Designing a minibinder against toxin RelE2

The target is toxin RelE2 from Pseudomonadota.

Target sequence: MPELEWLALARADLLAIVDYISDDNPDAAQRVKDDIEVKVAKLLDFPKMGRPGRIEGTRELVVWANYIIVYQEDAFSVQILRVLHAAQQWPPSH

Starting minibinder: DDDEEVDRLFKELRRLAKLPAKGEPPATFEELEAVAEKMKAVARAPSPRSRRRLRIARIYLDIFRQ

All structures and binding changes described here are computed predictions, not laboratory observations.

The first trial applies R14K+I63E to the starting design, which serves as the parent, and predicted affinity falls. In the parent, R14 forms a salt bridge with target D19, while I63, on the third helix, rests against target L14, L15, V18 and K33. The variant cannot be placed reliably on the target. Burying a glutamate in this largely nonpolar patch is a likely cost, though R14K may contribute.

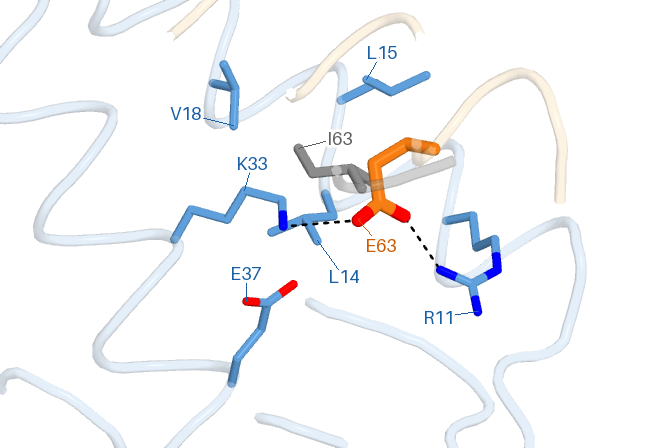
Binder edit I63E beside target L14, L15, V18 and K33, with the old side chain gray, the new one orange and target residues blue. Each close-up shows one of several predicted models, with close polar atoms joined by dashes; some don't hold up in repeat predictions, and the text doesn't count them.

Trial 2, A17Y+D62K+F64W, ranks lower than the parent. Binder A17 and F64 only graze target L15 and R11, respectively, whereas binder D62 pairs with target K33. The new contacts are uncertain, but a lysine at 62 would turn attraction into repulsion, and the larger rings may crowd the edge of the interface.

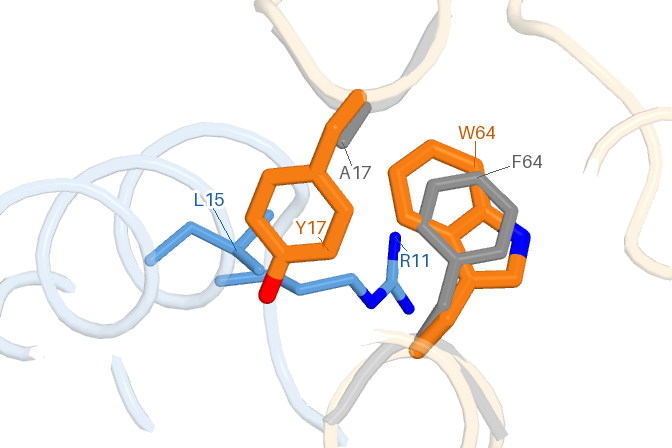
Binder edits A17Y+F64W near target R11 and L15, with the variant laid onto the parent's pose.

In trial 3, R55S+D62L is predicted to destabilize the complex. Binder R55 lies against target P26 and forms a salt bridge with target D27. Neither serine nor leucine is charged, so this bridge and the one to target K33 become impossible. Their loss may explain the result, although no dependable arrangement of the complex emerges.

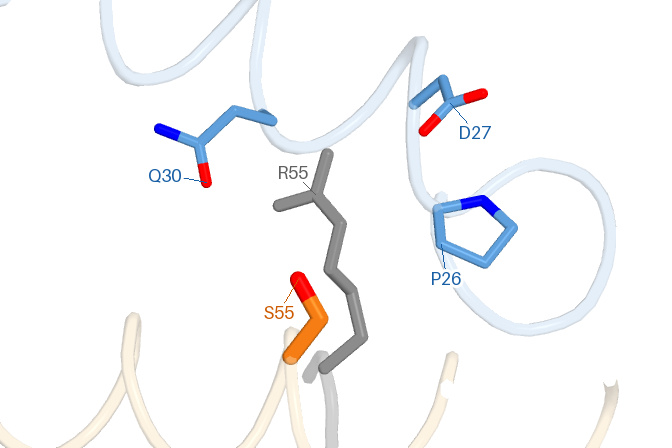
Binder edit R55S with target P26, D27 and Q30.

Trial 4, R14H+V35L, leaves predicted affinity about the same, and the parent is kept. On the binder's first helix, H14 packs against target D19 and hydrogen-bonds to it, apparently standing in for the salt bridge. Binder R52 also gains a hydrogen bond to the backbone of target D23. Position 35, on the binder's second helix, makes no lasting contact with either side chain.

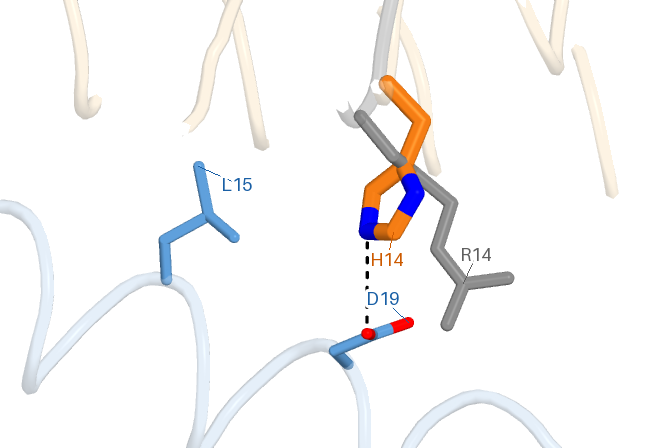
Binder edit R14H next to target L15 and D19.

With I63D+Q66H in trial 5, predicted affinity falls sharply. The parent's terminal Q66 lies against target W6 and hydrogen-bonds to both W6 and target E37. The variant's placement is unresolved. Aspartate would bring a short, charged side chain to the leucines and valine that I63 covers, and histidine may not reproduce the terminal hydrogen bonds.

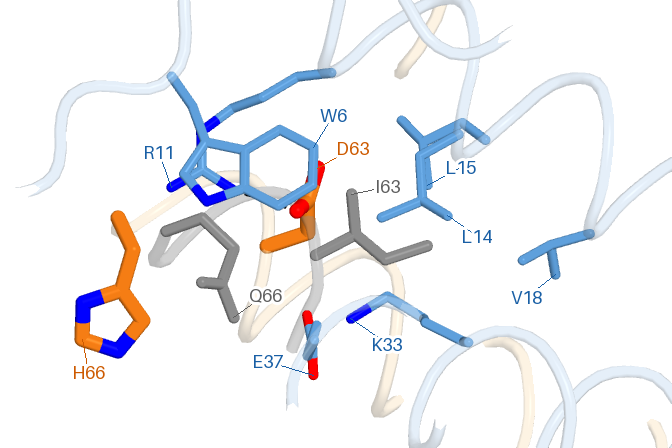
Binder edits I63D+Q66H among target W6, L14, L15, V18 and E37.

Trial 6, R55Y+I59S, underperforms in silico. Binder I59 sits about one helical turn from I63 and contacts target V18, Q30 and K33. Serine is probably too small and polar to cover that surface, and tyrosine cannot keep the salt bridge to target D27. Without a trustworthy model of the bound variant, both explanations remain tentative.

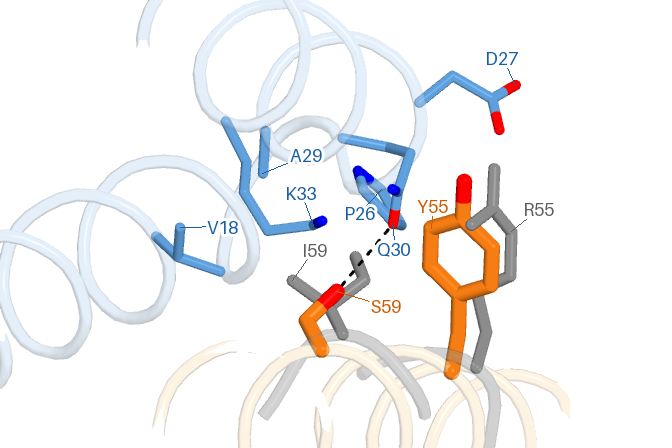
Binder edits R55Y+I59S facing target V18, P26, D27, Q30 and K33.

Trial 7 combines A17M+I59Q+I63V and ranks worse. Both binder isoleucines that meet target V18 change at once, one becoming polar and the other shorter, while methionine adds bulk near target L15. Poorer nonpolar packing is a reasonable inference, but the binding geometry is uncertain and no single edit can be blamed.

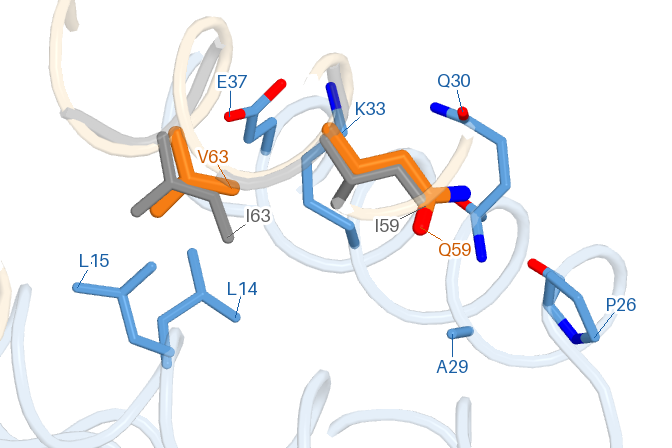
Binder edits I59Q+I63V near target L14, L15, Q30 and K33, with the variant laid onto the parent's pose.

In trial 8, I56H+I63E is predicted to destabilize the complex severely. Binder I56 touches target S22 in the parent, and the variant's contacts cannot be assigned. Glutamate at 63 again seems ill suited to its nonpolar surroundings. The fall is larger than in trial 1, which suggests that I56H is a more costly companion than R14K.

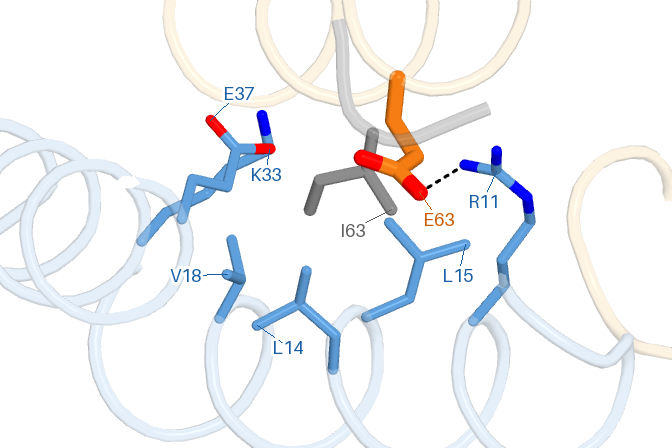
Binder edit I63E surrounded by target R11, L14, L15, V18, K33 and E37.

Trial 9, L19W+Y60R, ranks lower. L19, in a binder loop, covers target A8, L9 and A12. Binder Y60 lies on target L15 and V18 and hydrogen-bonds to target D19. Arginine could in principle pair with that aspartate, but it gives up an aromatic face, and tryptophan may be too bulky for the loop site. The modelled placement is too uncertain to settle either point.

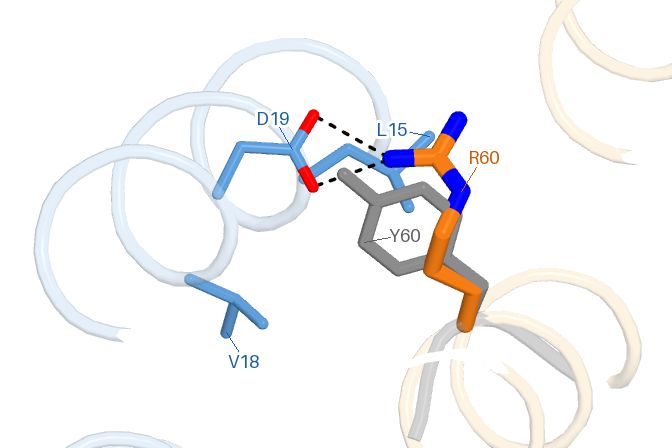
Binder edit Y60R with target L15, V18 and D19.

Trial 10, L19Y+D62G, ranks about level with the starting design, which remains the parent. Binder Y19 covers the same target A8, L9 and A12 as leucine does, while binder G62 loses the salt bridge and only brushes target K33 and E37. That bridge may be dispensable, unless the tyrosine compensates for its loss.

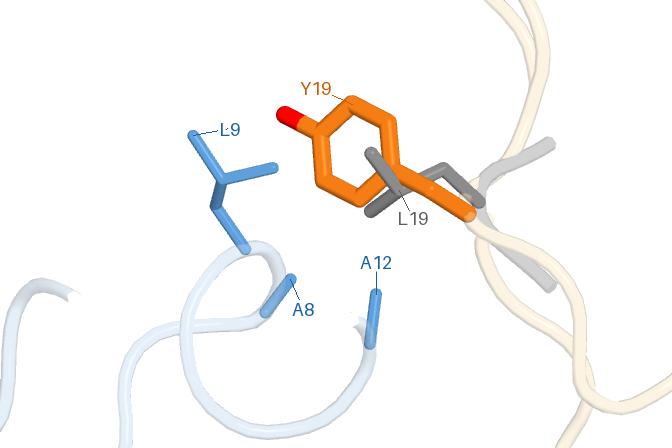
Binder edit L19Y beside target A8, L9 and A12.

Trial 11 introduces K11R+I59M+Q66N, and predicted affinity rises greatly. Binder M59 keeps the contacts with target V18, Q30 and K33 and also reaches target A29, suggesting that a longer, flexible nonpolar chain follows this surface more closely. Binder N66 gives up the hydrogen bond to target W6 but still packs against it and still bonds to target E37. It adds packing and a backbone hydrogen bond with target R11. Binder position 11 makes no persistent contact before or after. The gain cannot be divided among the edits, and all three pass into the new parent.

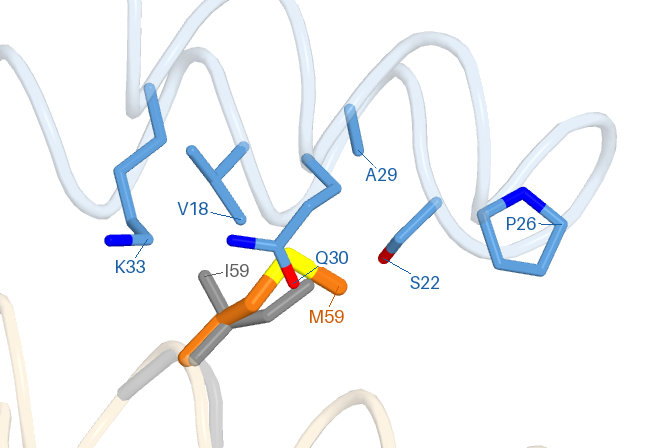
Binder edit I59M among target V18, A29, Q30 and K33.

Trial 12, L19I+I56E, underperforms this parent in silico. The parent's L19 contacts target A8 and A12, whereas I19 contacts target L9 and A12. Binder E56 still meets target S22, but its charge may be unwelcome so near target D19 and D23. Elsewhere, binder R55 gains packing with target D27, and binder N66 loses the backbone hydrogen bond with target R11. Either edit could be responsible, and neither is kept.

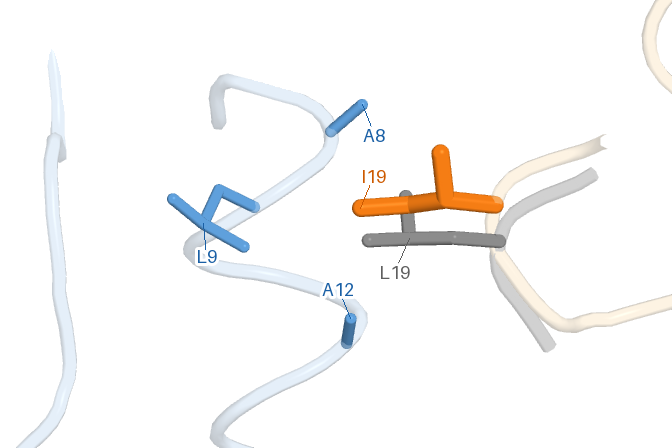
Binder edit L19I with target A8, L9 and A12.

In trial 13, R51Q+Y60F is predicted to stabilize the complex. Binder F60 packs against target L15 and D19, as the parent's tyrosine does, but has no hydroxyl to bond to the aspartate. The ring thus appears to matter more than the hydrogen bond, which may not repay the cost of stripping water from the hydroxyl. Binder position 51 has no regular partner on the target, although removing its charge could also contribute. Both edits are carried forward.

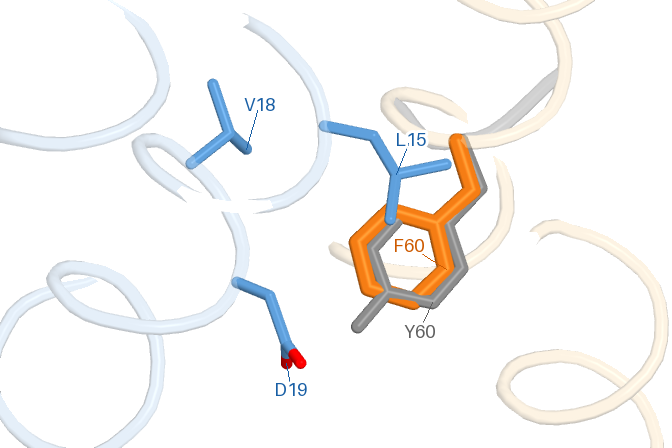
Binder edit Y60F next to target L15, V18 and D19.

Trial 14, D1S+A36L, ranks higher and becomes the parent. Neither the binder's N-terminal residue nor position 36 on its second helix holds a contact with the target, before or after, so the contacts do not explain the gain. An effect on the binder's own fold or charge is possible.

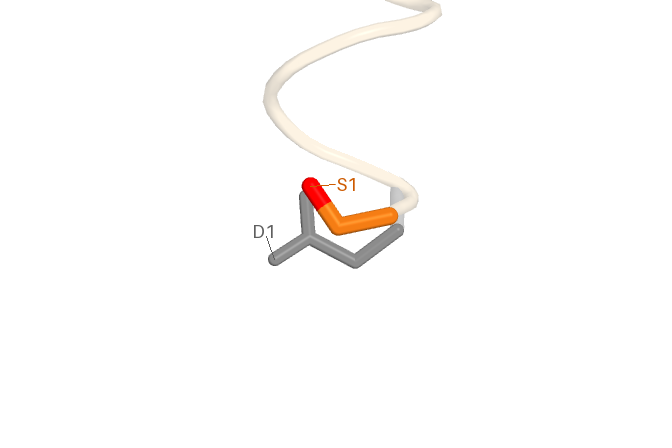
Binder edit D1S, with no target residue close enough to be drawn.

With K22A+A34S in trial 15, predicted affinity is essentially unchanged, and the parent stays. These binder positions, in a loop and on the second helix, engage the target steadily in neither form, which fits the neutral result.

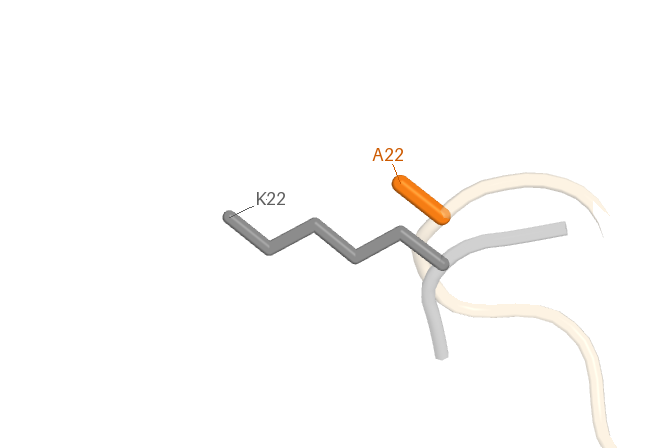
Binder edit K22A, with no target residue near enough to appear.

Trial 16, L19Q+E31Q+K40E, ranks far worse and is not kept. Binder Q19 touches target L9 instead of A8 and A12, while binder positions 31 and 40 remain without stable contacts. Binder N66 loses its packing with target W6 and R11 and its hydrogen bond to target E37, although binder D62 and F64 gain packing with target K33 and R11, respectively. A polar amide probably suits the alanine patch poorly and may unsettle this end of the interface, but the two charge changes could also matter.

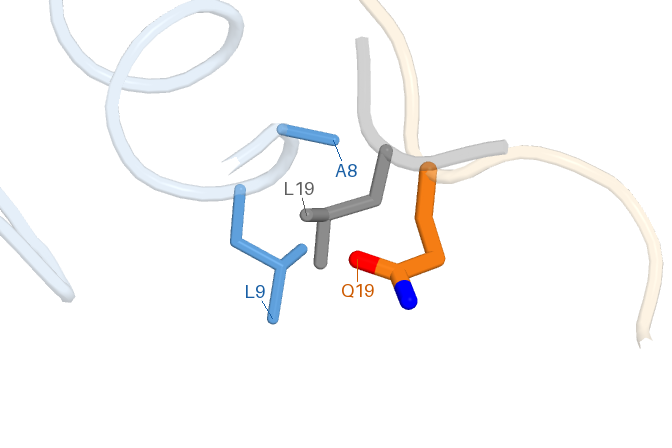
Binder edit L19Q near target A8 and L9, with the parent laid onto the variant's pose.

The best design is the product of trial 14. It carries D1S+K11R+A36L+R51Q+I59M+Y60F+Q66N, ranks far better than the starting design and has a confidently predicted interface.

Final minibinder: SDDEEVDRLFRELRRLAKLPAKGEPPATFEELEAVLEKMKAVARAPSPRSQRRLRIARMFLDIFRN

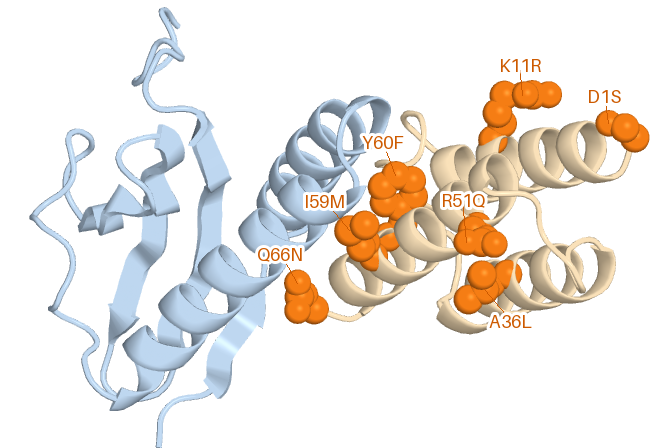
The whole final complex, with the target pale blue, the binder pale orange and side chains that differ from the start as orange spheres.

Against RelE2, the predictions favor a binder whose third helix presents a nonpolar face to target L14, L15, V18 and their neighbors. That face has isoleucine at 63, methionine at 59 reaching target A29, phenylalanine at 60 over target L15, and isoleucine at 56 against target S22. Alongside it, binder L19 covers target A8 and A12, where tyrosine also seems tolerated, and binder N66 offers a small amide to target W6, R11 and E37. Binder M59, F60 and N66 each arrive with other edits, so their individual benefits are inferred.

Around this core, the favored design keeps complementary charges: binder R14 with target D19, binder R55 with target D27, and binder D62 with target K33. Binder R52 adds contacts with target P26 and the backbone of target D23. Parts of this rim appear forgiving, since variants with histidine at 14 or glycine at 62 hold their rank.

The predictions most consistently disfavor an acidic residue at binder position 63. Variants with polar or charged replacements at binder positions 19, 56 or 59, arginine at 60, lysine at 62 or no arginine at 55 also rank lower, always in combination with other edits. Overall, they favor preserving the nonpolar contacts and refining their shape with chemically similar side chains.